Reading a minibinder for a Tox-PL-2 domain, one step at a time

The target, a Tox-PL-2 domain-containing protein from Cyanophyceae: MDKSWSNDEIRQQIAQVANRFGLFECDACSLAIKEFLIQKNIQGKQIKLYTGNAKGKYGNIYHDSLGRNIATNGRHEGISVNIGGQEIVFDNINHEGISREHWIANLYCLALDLGGDWEVTEIEF
The binder at the start, a 63-residue minibinder and the first parent sequence: NRLVEAAARALGGLSRDEQFRILRAMKSLTTWDIDQKKQNGEDSDEAEDLLESVLETERIVNQ

Predicted complex (target, then binder):
Amino acid sequence: MDKSWSNDEIRQQIAQVANRFGLFECDACSLAIKEFLIQKNIQGKQIKLYTGNAKGKYGNIYHDSLGRNIATNGRHEGISVNIGGQEIVFDNINHEGISREHWIANLYCLALDLGGDWEVTEIEF
Amino acid sequence: NRLVEAAARALGGLSRDEQFRILRAMKSLTTWDIDQKKQNGEDSDEAEDLLESVLETERIVNQ
Repeated sequence: MDKSWSNDEIRQQIAQVANRFGLFECDACSLAIKEFLIQKNIQGKQIKLYTGNAKGKYGNIYHDSLGRNIATNGRHEGISVNIGGQEIVFDNINHEGISREHWIANLYCLALDLGGDWEVTEIEF
Repeated sequence: NRLVEAAARALGGLSRDEQFRILRAMKSLTTWDIDQKKQNGEDSDEAEDLLESVLETERIVNQ
């Protein structure tokens, strides 16, 4: 494709890919978005979050806006892309994208409630 | 519900941050418990009733 995309067009195209995925499919969603962006020569980051412990209730990740758990293995991930100079994160829940700050703010686990932090891995592509 | 009213009263004496953290923790663990029971084919009715009570308490506290 030899046309430049507007910010809205890029966001809409990523959302179309993300819309194929639902709860408990964060890894498949991230992979699909990453492959789409690579095919279109658009740079981004895969952002992986880990509670630090995947056992039982300690692998539970709760999403405040959804009012329910969204992971039981202590892991969640999404894809960040700079759109219009702004970092936007897409995942299997936020198909239309959300700021990184708000993406993190909706996610809770026992480690955070005890004063800890997410274990974060970022992979540029 | 007397349990809901008592919980709302107890929470009403706390700061907004404390109310939020307690209610979030209760919702988080209760939703996890419901999900585990459903995945294991176990009866989740009591856990779902508890979640309803937590949500009602939250609604009262947030007024």

Where do the two proteins meet? The binder uses its second helix. The target offers a mixed surface: K57 and D113 in helices, Y62 and R68 in strands, and G56, N60 and Y108 in loops. In the starting model, binder R24 packs against target Y62 and Y108 and forms a salt bridge with D113. Binder K27 packs on Y62. Binder S28 also packs there and hydrogen-bonds to N60 through both its backbone and its side chain. Binder L29 rests on K57, T31 on R68, and W32 on G56, K57 and N60, while D35 pairs with R68.

How far can the answers be trusted? Every structure and every outcome here is computed, not measured in a laboratory.

Problem: Does K27L/S28V, on the second helix, hurt the binder's predicted binding?
Solution: Yes, it is predicted to hurt binding, and the parent sequence stays. K27 had packed on target Y62, and S28 had packed there too while hydrogen-bonding to N60. The variant has no reliable modelled placement, so its new contacts are unknown. One inference is that branched V28 is too bulky for its spot.

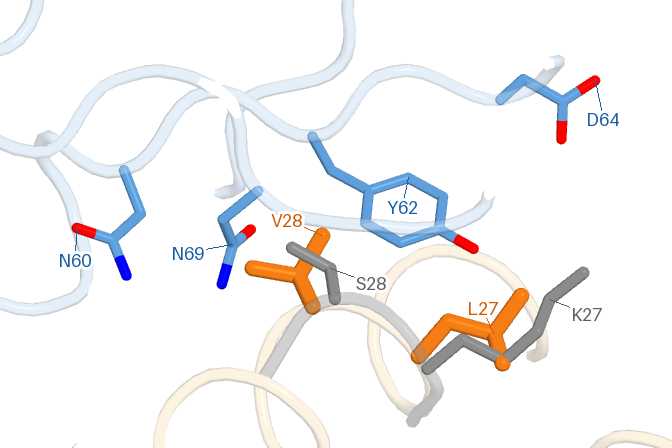
Close-up of S28V/K27L near target N60, Y62, D64 and N69, with the old side chains gray, the new ones orange and the target's residues blue. Only one of the repeated predictions is pictured each time, with dashes for its possible hydrogen bonds; the discussion ignores those that don't recur across predictions.

Problem: For binding to the target, is the F20I/R24H/Q36E variant an upgrade or a downgrade?
Solution: A downgrade, by prediction, so the parent sequence is kept. F20 only grazed target D64 and Q36 had no lasting contact, but R24 packed on Y62 and Y108 and bridged to D113. The variant's pose is uncertain. Histidine is mostly uncharged at neutral pH, so a weaker pull towards D113 is a likely factor, though three replacements came together.

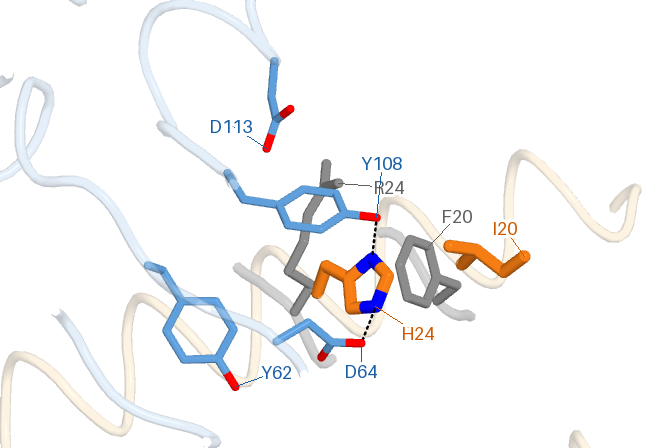
Close-up of R24H/F20I with target Y62, D64, Y108 and D113.

Problem: Is predicted binding lost with R24H/K27P/W32Y?
Solution: Yes, binding is predicted to decline by a large margin, and the parent sequence is unchanged. The replacements remove R24 from Y62, Y108 and D113, K27 from Y62, and W32 from G56, K57 and N60. No dependable pose shows what replaces them. Proline disrupts helices, so P27 may disturb the very segment that carries the interface.

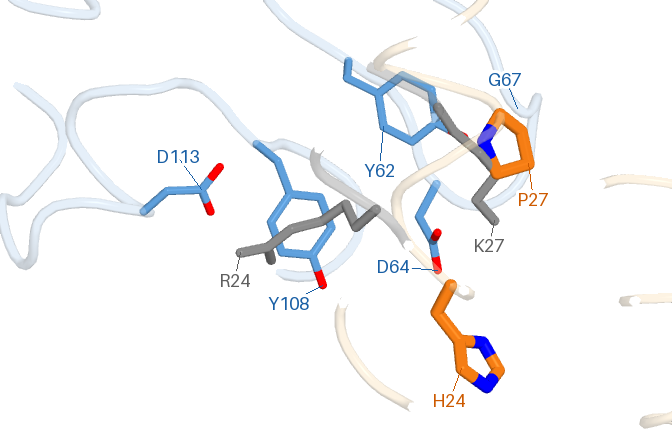
Close-up of R24H/K27P laid onto the parent's pose, with target Y62, D64, G67, Y108 and D113.

Problem: Does R24Y/K27E/S28I hurt the binder's predicted binding?
Solution: Yes, it is expected to hurt binding badly, and the variant is dropped. Three neighbouring contacts are altered at once: R24 with Y62, Y108 and D113, K27 with Y62, and S28 with Y62 and N60. The model cannot place the variant with any certainty. Two positive charges disappear beside an acidic patch that includes D113, which plausibly contributes.

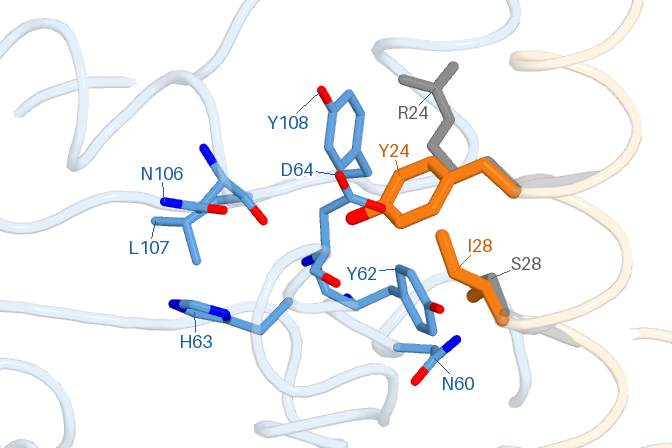
Close-up of R24Y/S28I laid onto the parent's pose, with target N60, Y62, H63, D64, N106, L107 and Y108.

Problem: For binding to the target, is the F20M/K27F/D35V variant an upgrade or a downgrade?
Solution: A downgrade, according to the prediction, so the parent sequence stands. F20 had a marginal contact with target D64, K27 packed on Y62, and D35 formed a salt bridge with R68. V35 cannot form that bridge, but the variant has no trustworthy pose, and the contacts do not show which replacement matters most.

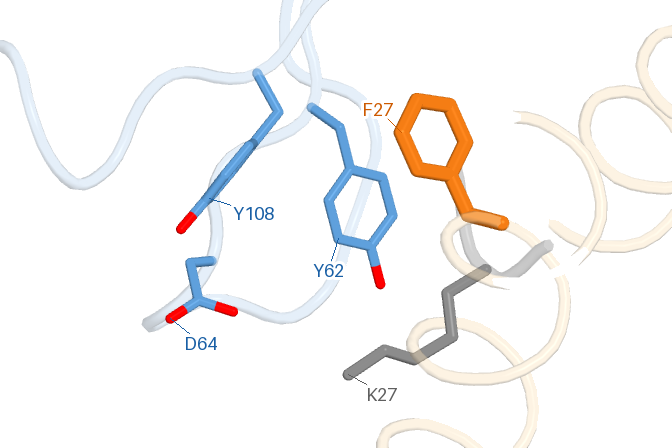
Close-up of K27F with target Y62, D64 and Y108.

Problem: Is predicted binding lost with R24I/K27Y/D35V?
Solution: Yes, a large decline is predicted, and the parent sequence is retained. R24 had bridged to target D113 and packed on Y62 and Y108, K27 had packed on Y62, and D35 had paired with R68. Where the new side chains go is unresolved. I24 has no charge to offer D113, a probable part of the loss.

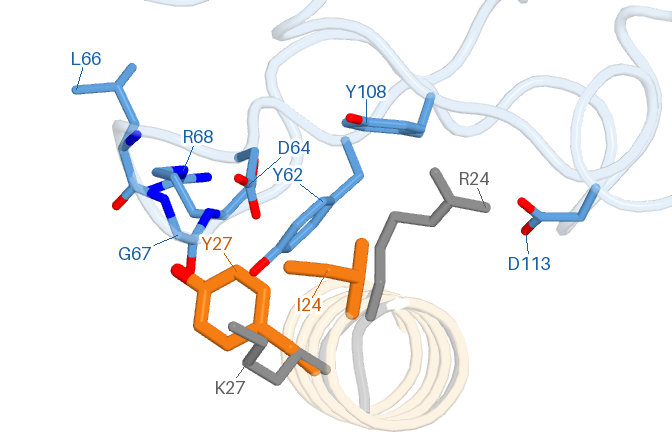
Close-up of R24I/K27Y laid onto the parent's pose, with target Y62, D64, L66, G67, R68, Y108 and D113.

Problem: Does A25G/S28A hurt the binder's predicted binding?
Solution: No, it is predicted to help, and this variant becomes the parent sequence. S28 gives up its hydrogen bonds to target N60, but A28 packs on both Y62 and Y108. G25, formerly A25 with no steady contact, now brushes Y108, and R24 gains a hydrogen bond to the backbone of L107. The likely reason is that small, nonpolar A28 suits a place beside two aromatic rings. The separate effect of A25G is unknown.

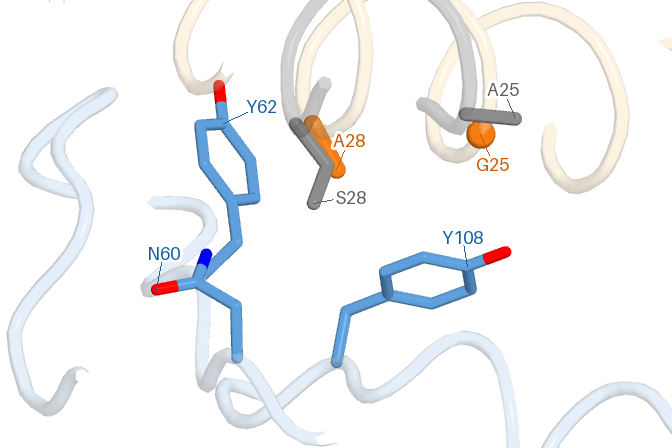
Close-up of S28A/A25G with target N60, Y62 and Y108.

Problem: For binding to the target, is the A8V/G13P/I34V variant an upgrade or a downgrade?
Solution: A downgrade, as predicted, and it is not carried forward. A8 sits in the first helix, G13 in a loop and I34 in the second helix. None has a steady target contact before or after replacement, so the interface offers no explanation. An effect on the binder's own fold is possible but not shown.

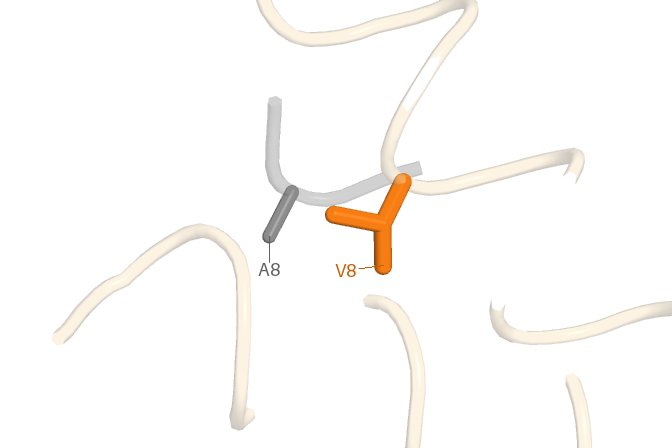
Close-up of A8V, with no target residue close enough to be drawn.

Problem: Is predicted binding lost with R9A/D17E/R21Q?
Solution: No, it is gained in the prediction, and the variant becomes the parent sequence. The contacts do not explain this. R9, in the first helix, and D17, in the second, touch nothing steadily in either form. R21 gives up a salt bridge with target D113, and Q21 finds no steady substitute. Elsewhere, R24 loses its packing on D64 and its hydrogen bond to the L107 backbone, and L29 leaves K57.

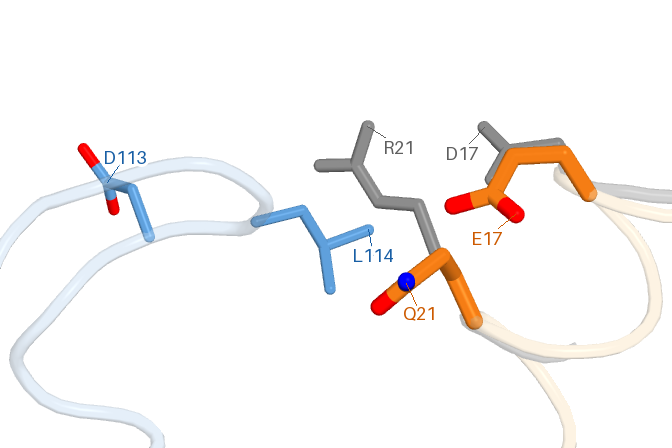
Close-up of R21Q/D17E with target D113 and L114.

Problem: Does R24F/W32K hurt the binder's predicted binding?
Solution: Yes, it is predicted to hurt binding severely, so the parent sequence remains. There, R24 forms a salt bridge with target D64, hydrogen-bonds to the backbone of A105 and packs on Y108, while W32 packs on G56, K57 and N60. The variant's own pose is too doubtful to read. F24 can keep bulk but not charge, and K32 places a positive charge where W32 had met K57, also positive; repulsion there is a fair inference.

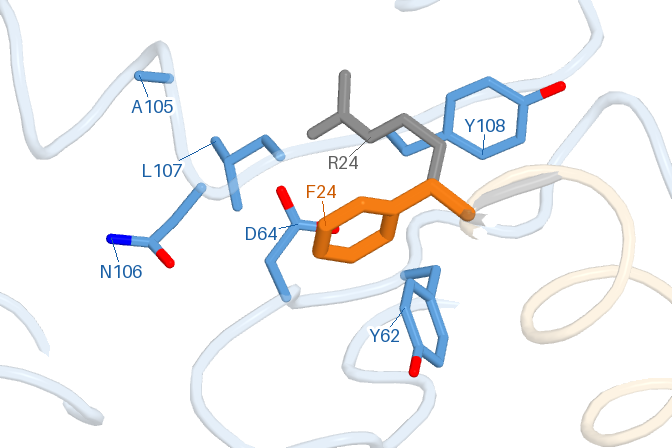
Close-up of R24F laid onto the parent's pose, with target Y62, D64, A105, N106, L107 and Y108.

Problem: For binding to the target, is the A8V/D35Y variant an upgrade or a downgrade?
Solution: An upgrade, in the prediction, and it is the parent sequence from here on. D35 had a hydrogen bond to target N69; Y35 instead packs on F24, N69 and T72. L29 regains K57 and T31 packs on R68, although T31 loses a backbone hydrogen bond to N69. V8 still touches no target residue. The new aromatic packing beside F24 probably helps, but A8V came along with it.

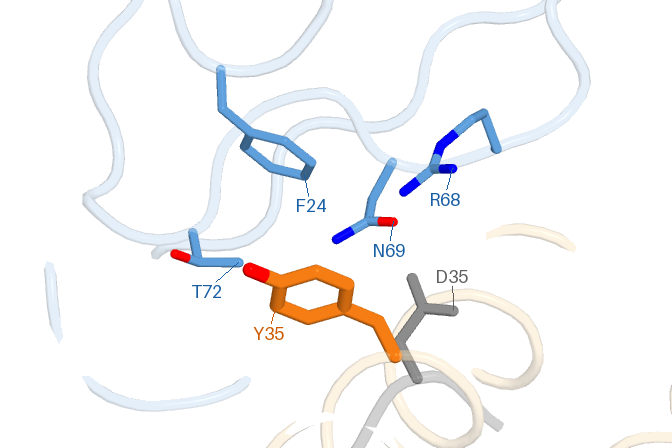
Close-up of D35Y with target F24, R68, N69 and T72.

Problem: Is predicted binding lost with R24A/Y35E?
Solution: Yes, binding is predicted to fall sharply, and the parent sequence holds. R24 had reached target D64, the A105 backbone and Y108, and Y35 had packed on F24, N69 and T72. No firm pose exists for the variant. A24 is short and uncharged, so it cannot replace the salt bridge with D64.

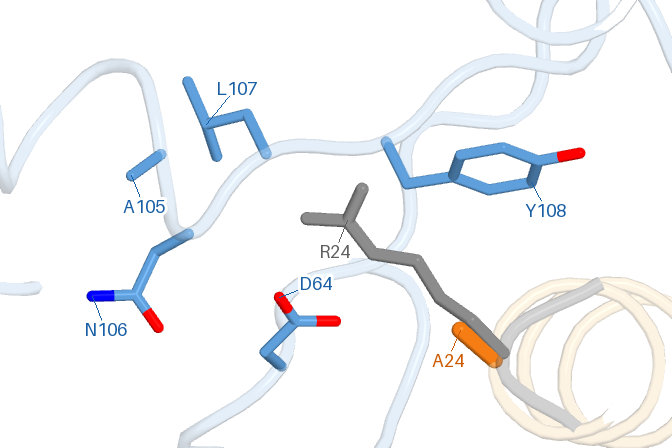
Close-up of R24A laid onto the parent's pose, with target D64, A105, N106, L107 and Y108.

Problem: Does L29D/Y35S hurt the binder's predicted binding?
Solution: Yes, it is modelled as a heavy loss, and the variant is set aside. L29 had packed on target K57, and Y35 on F24, N69 and T72. The replacements cannot be placed reliably. S35 has no ring and little bulk, so lost packing is a reasonable inference, though L29D may share the blame.

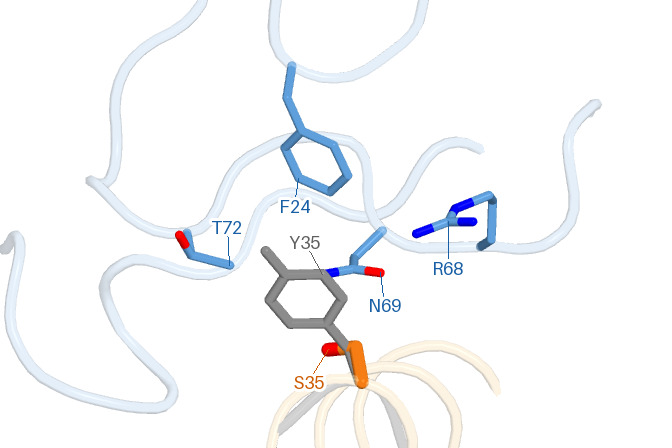
Close-up of Y35S laid onto the parent's pose, with target F24, R68, N69 and T72.

Problem: For binding to the target, is the A28V/Y35V/Q36K variant an upgrade or a downgrade?
Solution: A downgrade, and a large one in the prediction; the parent sequence continues. A28 had packed on target Y62 and Y108, Y35 on F24, N69 and T72, and Q36 had only skimmed T72. The variant's contacts are unresolved. V35 is nonpolar but lacks an aromatic ring, which suggests that greasiness alone may not replace Y35.

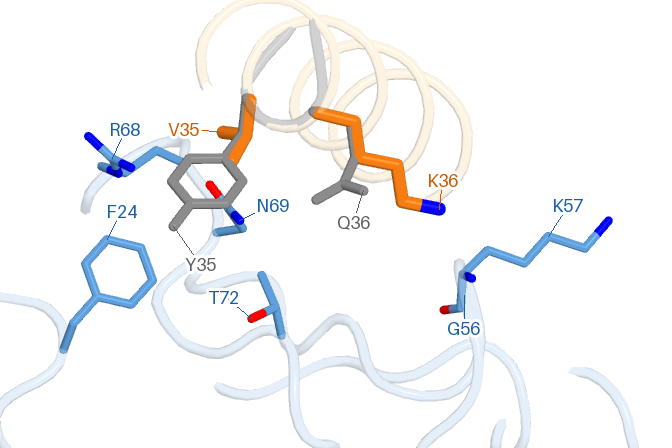
Close-up of Y35V/Q36K laid onto the parent's pose, with target F24, G56, K57, R68, N69 and T72.

Problem: Is predicted binding lost with G13P/Q21R/S44A?
Solution: No, it is predicted to be gained, and the variant becomes the parent sequence. Q21 had scarcely met target D113, whereas R21 forms a salt bridge with it. The loop residues P13 and A44, like G13 and S44 before them, have no steady target contact. Opposite charges at R21 and D113 offer a likely reason, but the three replacements are not separated.

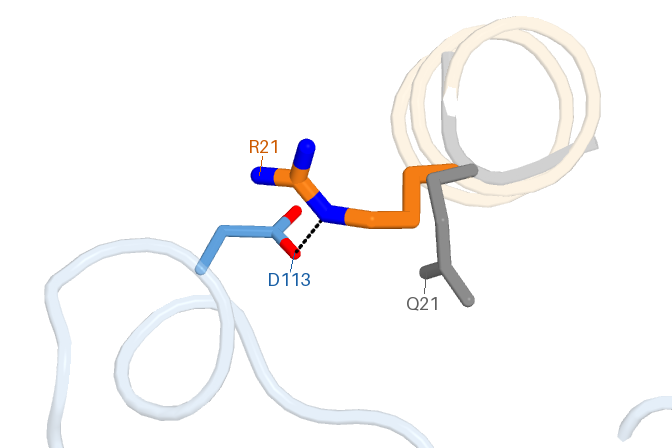
Close-up of Q21R with target D113.

Problem: Does R24V/A28N/Y35K hurt the binder's predicted binding?
Solution: Yes, very much so, by prediction, and the parent sequence is kept. R24 had held target D64, the A105 backbone and Y108. A28 had packed on Y62 and Y108, with a backbone hydrogen bond to N60, and Y35 had packed on F24, N69 and T72. The model settles on no clear pose. V24 loses the charge that met D64, one probable cause among three.

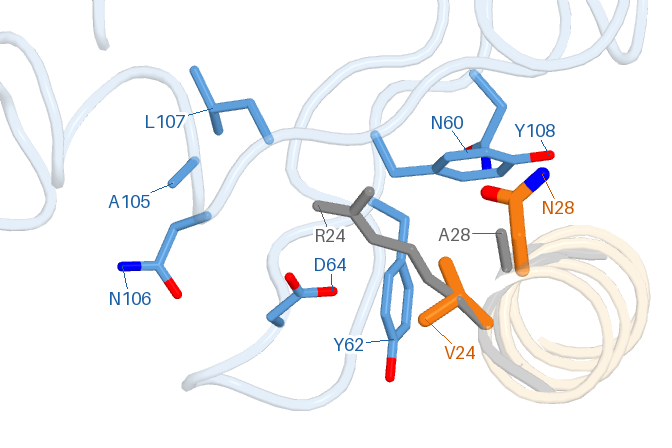
Close-up of R24V/A28N laid onto the parent's pose, with target N60, Y62, D64, A105, N106, L107 and Y108.

Problem: For binding to the target, is the F20N/K27N/Y35K variant an upgrade or a downgrade?
Solution: A steep downgrade, the prediction says, so the parent sequence does not change. F20 had touched target D64 lightly, K27 had packed on Y62, and Y35 on F24, N69 and T72. The new arrangement is not credibly modelled. K35 has length but no aromatic ring, so poorer packing beside F24 is a sensible inference.

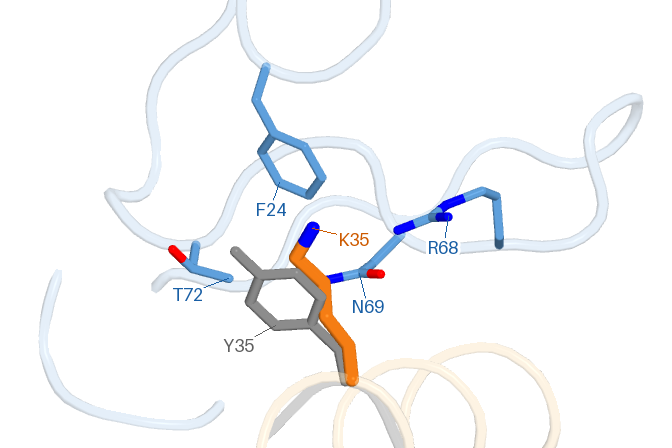
Close-up of Y35K laid onto the parent's pose, with target F24, R68, N69 and T72.

Problem: Is predicted binding lost with R21L/L29W?
Solution: Yes, a large decline is predicted, and the parent sequence survives. R21 had a salt bridge with target D113 and L29 packed on K57; the variant's pose is unclear. W29 is much bulkier than leucine and may not fit. Losing the R21 bridge need not be the cause, since R21Q appeared earlier in a variant predicted to improve.

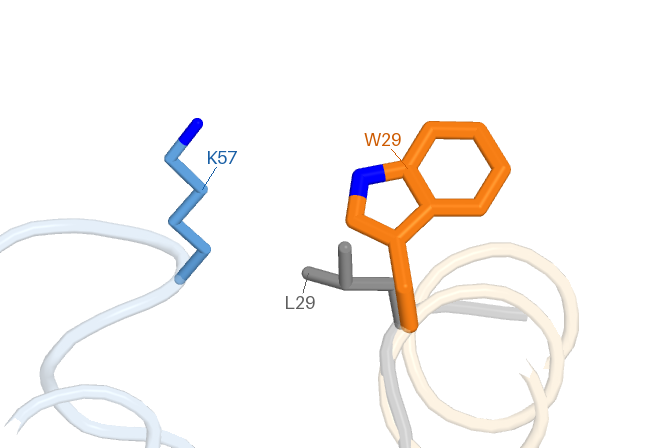
Close-up of L29W laid onto the parent's pose, with target K57.

Which sequence is left? The best design is the parent sequence from the G13P/Q21R/S44A step, predicted to be far better than the start. It carries A8V, R9A, G13P, D17E, A25G, S28A, D35Y and S44A, with R21 back to its original identity: NRLVEAAVAALGPLSREEQFRILRGMKALTTWDIYQKKQNGEDADEAEDLLESVLETERIVNQ

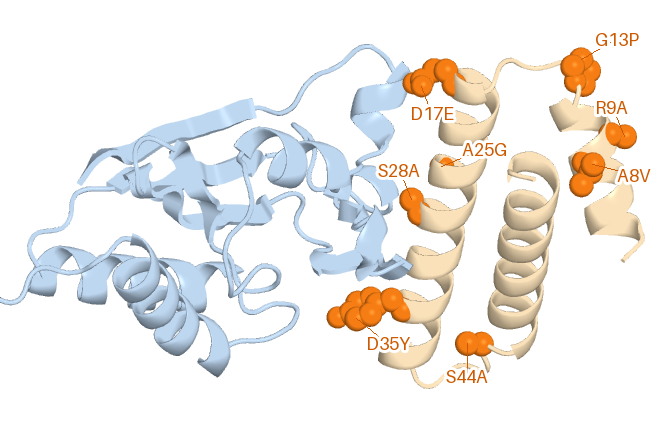
The whole final complex, with the target pale blue, the binder pale orange and the side chains that differ from the start shown as orange spheres.

What does this target want from a binder? The predictions favor one helix with a distinct job at each position. Position 24 favors arginine, which meets target D64, the A105 backbone and Y108; H, Y, I, F, A and V all appear in losing variants. Position 28 favors something small: alanine fits beside Y62 and Y108, while V, I and N fare badly in company. Position 35 favors tyrosine against F24, N69 and T72, and E, S, V and K all accompany large predicted losses there.

Which positions are less certain? K27 on Y62, L29 on K57 and W32 on G56, K57 and N60 are best left alone, since every variant that changes them is predicted to be worse, though always alongside other replacements. Arginine at 21 can pair with D113, but the predicted gain with R21Q shows that this bridge is not indispensable. Away from the interface, A8V and G13P each appear in both a losing and a winning variant, so their value seems to depend on what accompanies them. The predictions advise against removing the charge at 24, adding bulk at 28 or giving up the aromatic ring at 35.